# A minibinder against an Oscillospiraceae RNA polymerase sigma factor

The target is an RNA polymerase sigma factor from Oscillospiraceae.

Target sequence: MEDSKIIELYESRDQQAISQSDMKYGGYCYSVGYNILGVREDTEECVNETWLRAWNSIPPQKPRMLSAFFGRITRNIAFDRYRASKAAKRGKGEIAAVLEELDECIPDNDTTESLCDGRHLEGLINEFLGELQERDRNIFLQRYWFAVPIKEISKKYAMNLNTVKASLFRSRNKLKALLEKEGVLL

Starting binder sequence: MTPEELVRERLEAYKESGATKEQLRILFFIILPWGVTLDENGDVSYPPMSDEERERVEEVWEDIEEDW

Predicted starting complex, target first:
């Protein structure tokens, strides 16, 4: 089927646009995705998402070459999935180090106190995060929520490795001090 | 992925790696006020959560907490 005809199917909201795109360009997009992801199932999901993205982009976009348009979408999805997968694997290996660091924030409490109310704890955590400078907050979130290695944070923010460690140390100490001041049992 | 699916995936990864309830509680409440995600470039993003998205995220936490 000619590219102009396929574009007409997208513009008329005819779901055959997807099946025709897959028939003509599925093999090409699969090759693009597989060269990045290296896994059949992930690549098949990437190609399927390519059609959904095209469906939501045409209209109003009017690509001159569907091969280039679809290839770009597939490559972008594949890179996003690759980076997410790599971060998750590294996150699992790095999670143990993150958990050890988080233990330093937990108040030492040898009483039989109950857990802090969730609304109170949310308010304290929001206050803590709001008091951090924006860069320190982003570093803290990358480290402790996403388990990003300190070396990668250093590269991302063009900061000396020790400067990143100092930022994390200060932020952890602020959190610990706040929780101790409020008598929080986690 | 929806906000609640991202939160579940991340908390499950920490739990699988041996996080205590106290550690998971800190992690959960870090993201709740700020709606933290990674964007397409792997950078931290703070999209605000709707009240409905927040409620679904809190339901994920309740499910995880009950299994502990």
């Amino acid at each position: 089927m000619e590219d102009s005809k396929i574009i007409e199917l997208y513009e008329s909201r005819d779901q055959q646009a997807i099946s025709q795109s897959d028939m003509k360009y599925g093999g090409y997009c699969y090759s693009v995705g597989y060269n990045i992801l290296g896994v059949r199932e992930d690549t098949e999901e990437c190609v399927n998402e390519t059609w959904l993205r095209a469906w939501n982009s045409i209209p109003p976009q009017k690509p001159r070459m569907l091969s280039a348009f679809f290839g770009r979408i597939t490559r972008n999805i594949a890179f996003d999935r690759y980076r997410a997968s790599k971060a998750a694997k590294r996150g699992k290996g790095e999670i143990a180090a993150v958990l050890e660091e988080l233990d330093e924030c937990i108040p030492d409490n040898d009483t039989t106190e109950s857990l802090c109310d969730g609304r109170h704890l949310e308010g304290l955590i929001n206050e803590f995060l709001g008091e951090l400078q924006e860069r320190d907050r982003n570093i803290f979130l990358q480290r402790y929520w996403f388990a990003v290695p300190i070396k990668e944070i250093s590269k991302k923010y063009a900061m000396n490795l020790n400067t990143v460690k100092a930022s994390l140390f200060r932020s952890r100490n602020k959190l610990k001090a706040l929780l101790e001041k409020e008598g929080v049992l986690l | 992925m929806t906000p609640e699916e991202l939160v579940r995936e991340r908390l499950e990864a920490y739990k699988e790696s041996g996080a205590t309830k106290e550690q998971l509680r800190i992690l959960f409440f870090i993201i709740l006020p700020w709606g933290v995600t990674l964007d397409e470039n792997g950078d931290v993003s703070y999209p605000p959560m709707s009240d409905e998205e927040r409620e679904r995220v809190e339901e994920v936490w309740e499910d995880i907490e009950e299994d502990w």

The structures and binding effects described here are all inferred by computation, not observed in experiments.

## The first helix and the outer contacts

The first variant combines Y14Q and G18A. Tyr14, on the binder's first helix, lies against target Ile95, Val98 and Leu99 and hydrogen-bonds to the backbone of target Tyr144, while loop residue Gly18 only grazes Leu99. For binding to the target, the pair is predicted to be severely detrimental. The variant cannot be placed reliably, so its contacts are unknown. Glutamine probably cannot cover this hydrophobic patch as an aromatic ring does, though losing the flexible glycine may also matter.

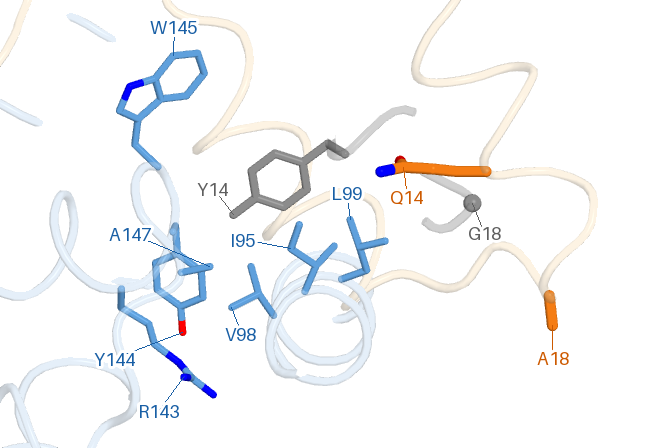
Y14Q and G18A laid onto the parent's pose, with old side chains in gray, new ones in orange and target residues, including Ile95, Val98, Leu99 and Tyr144, in blue. Dashes in these pictures mark polar contacts in a single prediction; the text follows the consensus of the predictions, so the two can differ.

Y46F removes the hydroxyl from a binder loop tyrosine that hydrogen-bonds to target Asn138 and rests on Asn138 and Leu141. Relative to the parent sequence, still the starting design, it seems to leave predicted complex formation unaffected. Phenylalanine loses the hydrogen bond but keeps both packing partners, suggesting that the hydroxyl adds little. Tyr46 stays.

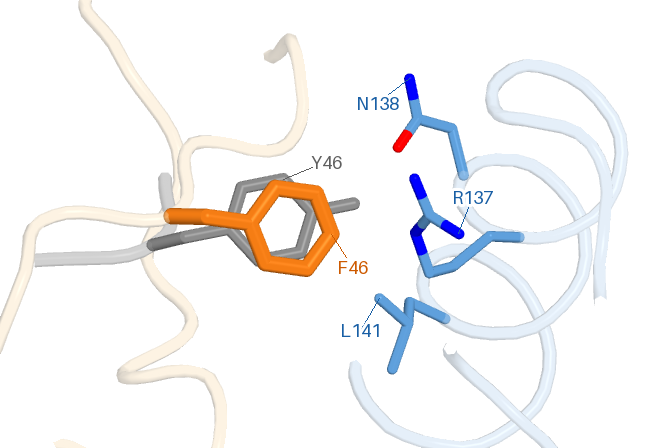
Y46F beside target Arg137, Asn138 and Leu141.

Next come A13R and I26V. Binder Ala13 brushes target Ile95, and Ile26, on the second helix, meets target Ile106 and Leu186. Computed binding is essentially unaltered. Arg13 reaches target Ala88 and Ile95, while Val26 keeps Ile106 and trades Leu186 for Leu121. These contacts may simply be of similar worth, and neither replacement is kept.

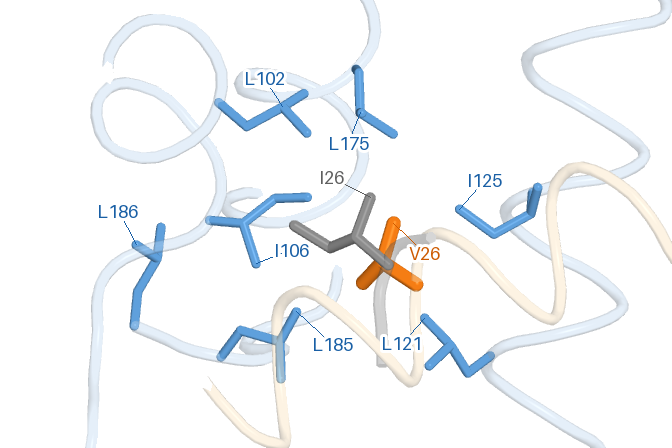
I26V among target residues including Ile106, Leu121 and Leu186.

## The second helix and its surroundings

I30M and P33E arrive together. Ile30, near the end of the binder's second helix, touches target Phe140, and Pro33, in the following loop, touches target Asn126. The combination is predicted to benefit binding and becomes the parent sequence.

Met30 reaches a hydrophobic pocket lined by target Ile125, Leu129, Phe140, Leu141, Tyr144 and Trp145. Glu33 still meets Asn126 but sits near the like charge of target Glu122. Binder Ile26 also gains target Ile125, while it and binder Glu22 lose target Leu186. Long, flexible methionine plausibly fills the pocket better than isoleucine, but neither replacement is tested alone.

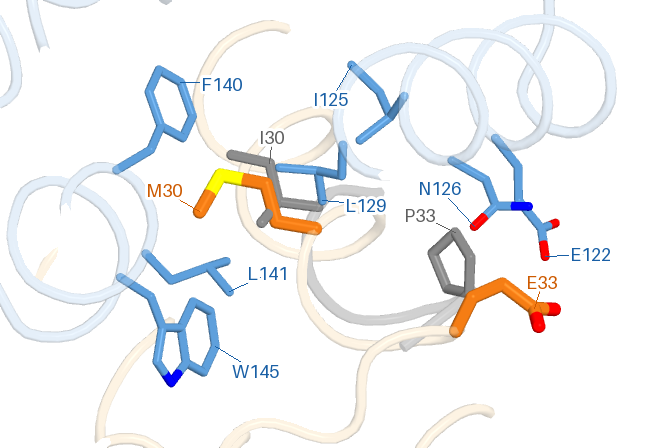
I30M and P33E with target residues including Glu122, Asn126, Phe140 and Leu141.

K21P replaces a lysine early in the binder's second helix that has no lasting contact with the target. Modelled complex formation appears unaffected. Proline makes no steady contact either, and it is often tolerated in a helix's first turn, where its missing amide hydrogen matters little. Lys21 is retained.

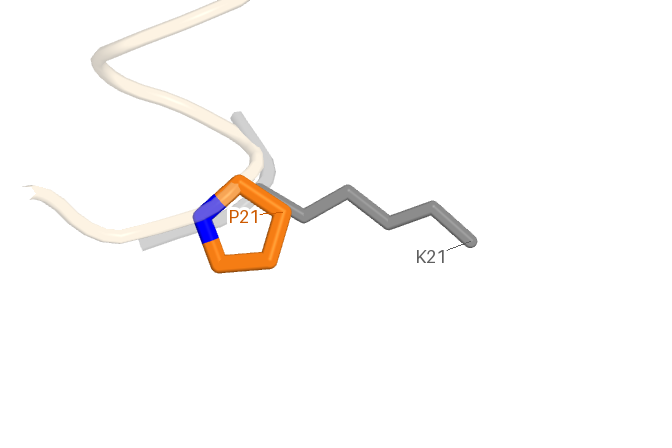
K21P, with no target residue near enough to be drawn.

Another variant pairs Q23M with L38P. Binder Gln23 lies against target Leu99 and hydrogen-bonds to its backbone, while Leu38, on the binder's first strand, rests on target Phe146. The computation returns about the same binding. Met23 gives up the hydrogen bond and touches target Leu99, Asp103 and Ile106. Pro38 has no steady partner, and binder Arg10 loses its bond to the backbone of target Trp145. Added packing may offset these losses, but the pair is not carried forward.

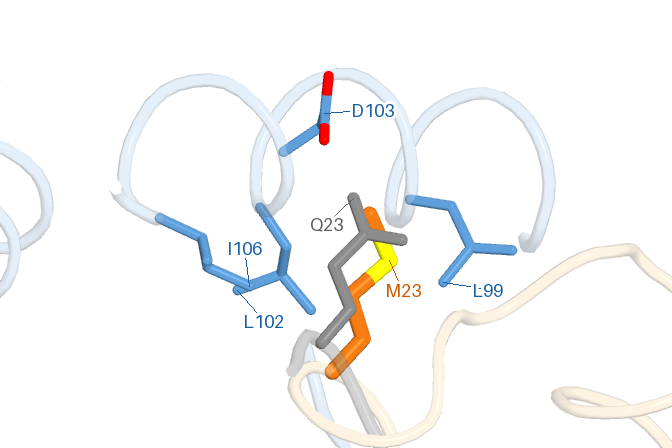
Q23M beside target Leu99, Leu102, Asp103 and Ile106.

F29S, L32A and E58R are made at once. Binder Phe29 covers target Gly118, Leu121, Glu122 and Ile125, Leu32 in the adjoining loop skims Glu122, and Glu58, on the third helix, has no steady contact. For binding, the trio is predicted to be beneficial, and all three enter the parent sequence.

Ser29 retains Glu122 and Ile125, and Ala32 settles against Glu122. Arg58 forms a salt bridge with Glu122, as binder Arg54 loses its own, and also lies against the positively charged target Arg119. Elsewhere, binder Glu22 and Ile26 regain target Leu186, and Met30 loses target Trp145. Smaller side chains may let the binder seat more comfortably, and the new charge pair may help, but their shares are not separated here.

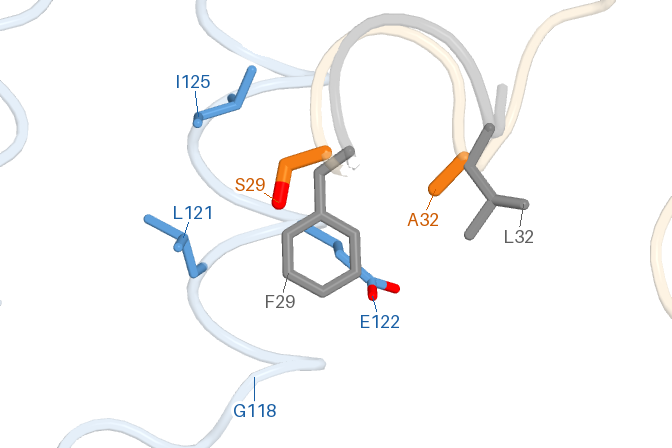
F29S and L32A against target Gly118, Leu121, Glu122 and Ile125.

## The strands, the Trp145 patch and the polar rim

V44I enlarges a residue on the binder's second strand that touches target Asn138, Leu141 and Gln142. Relative to the parent sequence, predicted complex formation seems unchanged. Ile44 additionally reaches target Phe146, and binder Tyr46 gains a hydrogen bond to target Arg137. Valine apparently supplies enough packing already, and it stays.

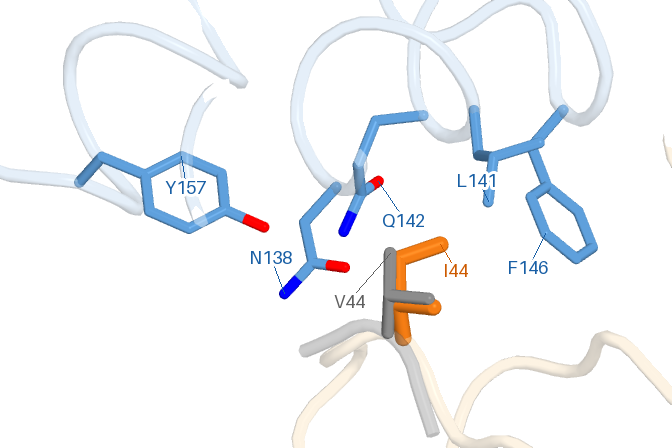
V44I with target residues including Asn138, Leu141, Gln142 and Phe146.

E16Q and I31L alter the first and second helices. Binder Glu16 has no steady partner on the target, whereas Ile31 leans on target Trp145. Computed binding is weaker, and the pair is dropped. Gln16 remains out of contact and Leu31 still meets Trp145. Binder Arg10 loses target Phe146, while binder Val36 gains target Leu141 and Tyr46 bonds to target Arg137. These contacts do not clearly explain the decline. Leucine's different branching may suit the tryptophan less well, though the lost charge at position 16 could contribute.

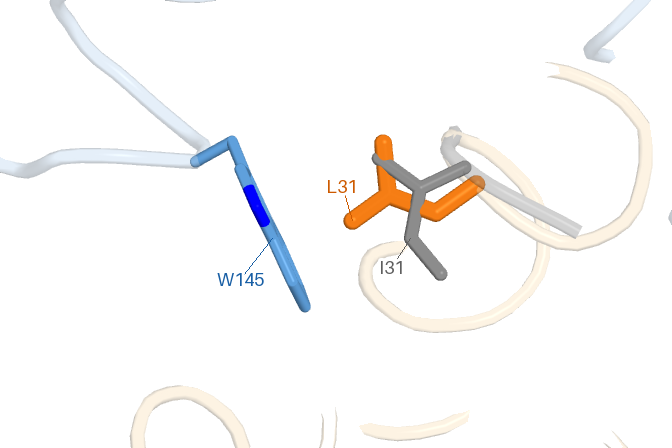
I31L next to target Trp145.

W34R is combined with R58E. Binder Trp34, in a loop, lies on target Asn126 and hydrogen-bonds to it, while Arg58 pairs with target Glu122 beside Arg119. The predicted effect on binding is neutral, so the parent sequence stands. Arg34 keeps a hydrogen bond to Asn126, and Glu58 now forms a salt bridge with Arg119 while sitting near Glu122. Either charge at 58 thus finds both attraction and repulsion, which may explain the tie and cautions against crediting the earlier gain to Arg58 alone.

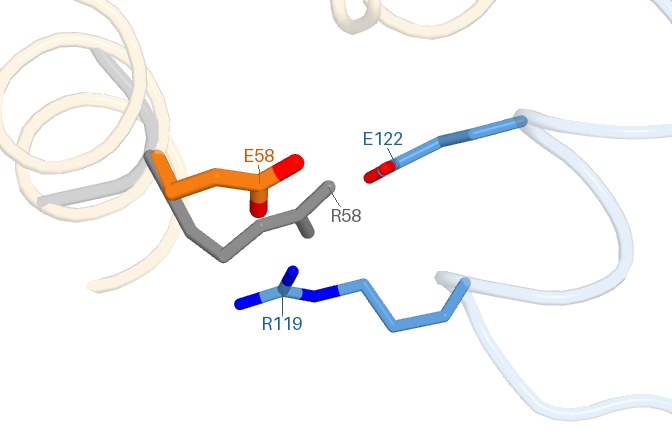
R58E near target Arg119 and Glu122, with the old binder laid onto the new pose.

L11R, G42S and D43K span the first helix and second strand. Binder Leu11 rests on target Trp145, the Gly42 backbone hydrogen-bonds to target Gln142, and Asp43 lightly contacts target Gln142 and Lys156. The modelling suggests that this set strongly disfavors complex formation, and it is discarded.

Arg11 and Lys43 make no steady contacts, and the Ser42 backbone bonds to Lys156 instead. Among other shifts, binder Ile26 loses target Ile106 and Met30 loses target Tyr144. Likely liabilities include swapping a hydrophobic partner of Trp145 for a charged residue and putting lysine near Lys156, though no single replacement can be blamed.

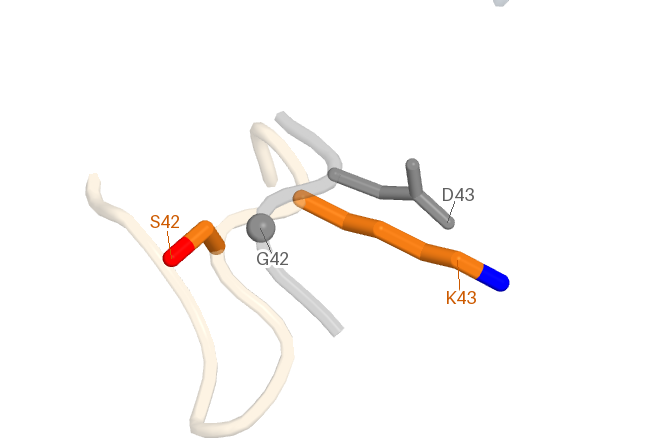
G42S and D43K, with the old binder laid onto the new pose and no target residue near enough to be drawn.

The next variant carries G18D, L27M and L38V. Binder Gly18 grazes target Leu99, Leu27 on the second helix touches target Leu102 and Trp145, and Leu38 meets target Gln142 and Phe146. Weaker binding is computed, and none is kept.

Asp18 has no steady contact, Met27 adds Leu99, and Val38 keeps Phe146 while touching target Tyr34 and making a backbone hydrogen bond to target Ser31. Binder Tyr14 loses target Val98, and binder Asn41 and Gly42 lose their backbone bonds to target Lys156 and Gln142. A shift of the strands, or a charge near hydrophobic Leu99, may outweigh the new contacts.

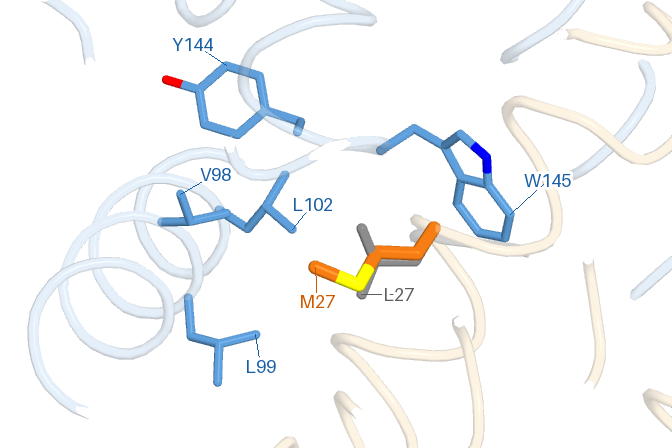
L27M near target Leu99, Leu102 and Trp145, with the old binder laid onto the new pose.

## Along the target helix from Arg137 to Phe146

Y46A trims away the binder ring that rests on target Leu141 and hydrogen-bonds to Asn138. The replacement is predicted to be detrimental to binding, so Tyr46 remains. Alanine makes no steady contact with the target. Since phenylalanine is tolerated in the starting design, the loss probably reflects the missing ring more than the missing hydroxyl.

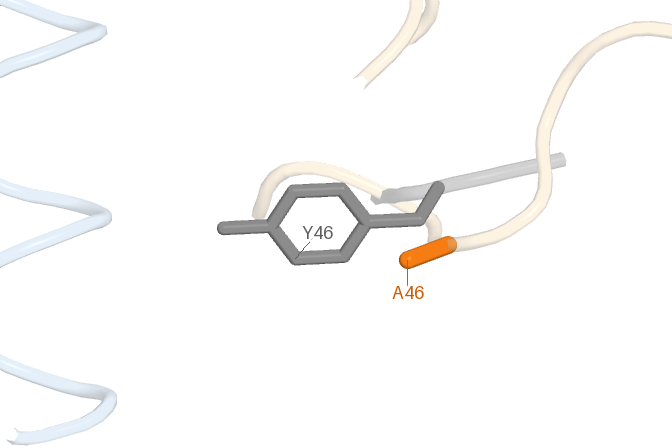
Y46A, with the old binder laid onto the new pose and no target residue close enough to show.

I31V shortens the binder isoleucine lying against target Trp145 by one carbon. Relative to the parent sequence, it seems to favor complex formation in the prediction, and it is carried forward. Val31 still touches Trp145, and binder Tyr46 now also lies against target Arg137. The contacts alone say little about why. Valine keeps isoleucine's branching near the backbone with less bulk, which may ease the fit and is consistent with the poorer showing of the Leu31 variant.

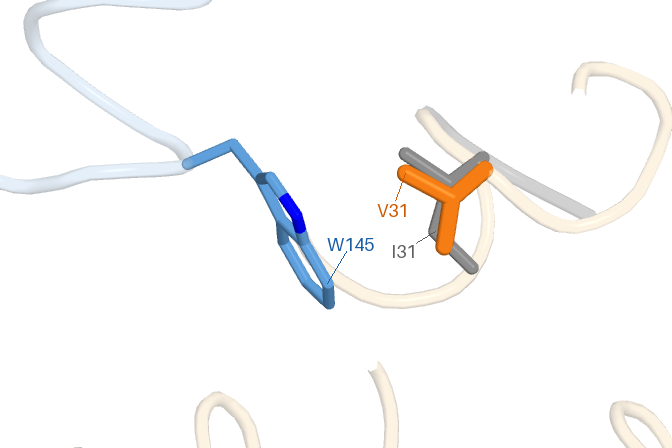
I31V beside target Trp145, with the old binder laid onto the new pose.

V44I is now made in this new parent sequence, where binder Val44 still meets target Asn138, Leu141 and Gln142. Computed binding is about the same, and valine is retained. Ile44 again adds target Phe146, while binder Phe28 loses target Glu122 and Tyr46 loses target Arg137. The extra carbon seems to bring no net advantage in either background.

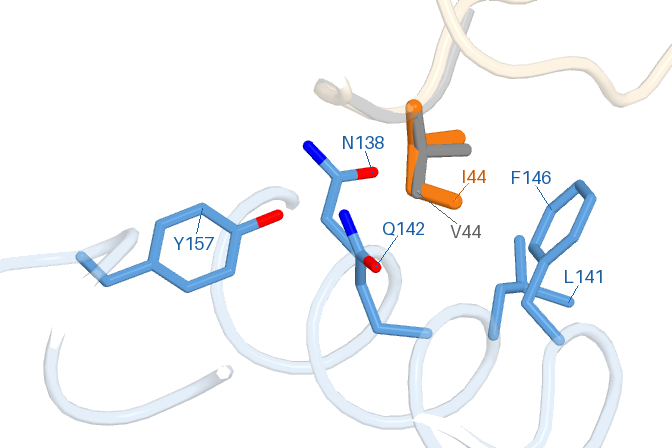
V44I among target Asn138, Leu141, Gln142, Phe146 and Tyr157.

S17A is then paired with V44I. Ser17, on the binder's first helix, touches target Ile95, and Val44 has the partners just described. For binding, the pair is expected to be neutral, and it is not adopted. Ala17 keeps Ile95, Ile44 adds target Phe146, and binder Tyr46 again loses target Arg137. Because V44I alone is neutral, the serine hydroxyl appears dispensable.

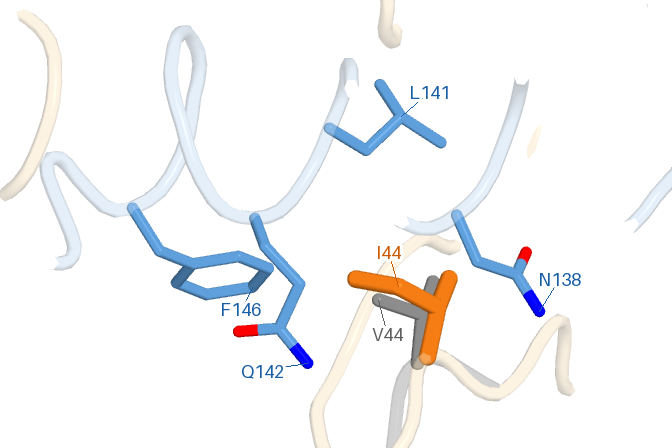
V44I with target Asn138, Leu141, Gln142 and Phe146, with the old binder laid onto the new pose.

## The whole interface

The best design carries F29S, I30M, I31V, L32A, P33E and E58R. It is predicted to bind far better than the starting design, and its interface is modelled with confidence.

Final binder sequence: MTPEELVRERLEAYKESGATKEQLRILFSMVAEWGVTLDENGDVSYPPMSDEERERVREVWEDIEEDW

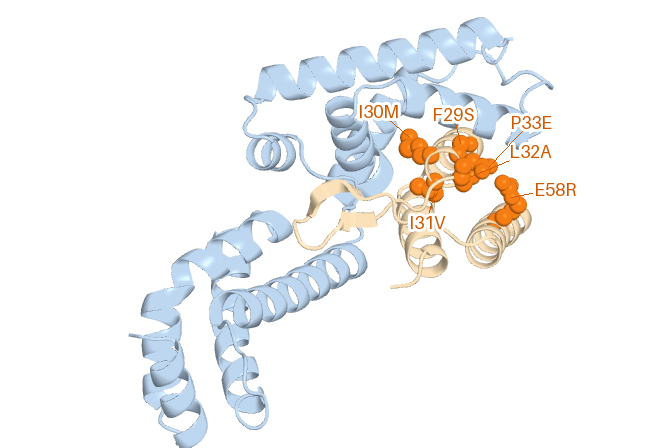
The final complex, with the target in pale blue, the binder in pale orange and side chains that differ from the start as orange spheres.

The predictions favor a binder that covers the target's hydrophobic surface from Ile95 and Leu99 across to Trp145 and Phe146. Binder Tyr14 supplies a ring and a hydrogen bond, while Leu11, Leu27 and Leu38 supply aliphatic packing, although these positions are only tested in combinations. The cleanest evidence supports a small, branched valine at 31 against target Trp145 and an aromatic ring at 46 against target Leu141.

Also favored, as groups, are Met30 in the pocket by target Phe140 together with Glu33, and small residues at 29 and 32 together with Arg58 near target Glu122. Binder positions 17, 21 and 44 tolerate the replacements tried, and the charge at 58 may be negotiable.

The predictions argue against stripping the ring from 46, and against the combinations that remove the ring at 14, put leucine at 31, or introduce charge at 11 or 18 while altering the strands. Extra contacts alone do not ensure tighter predicted binding to this target.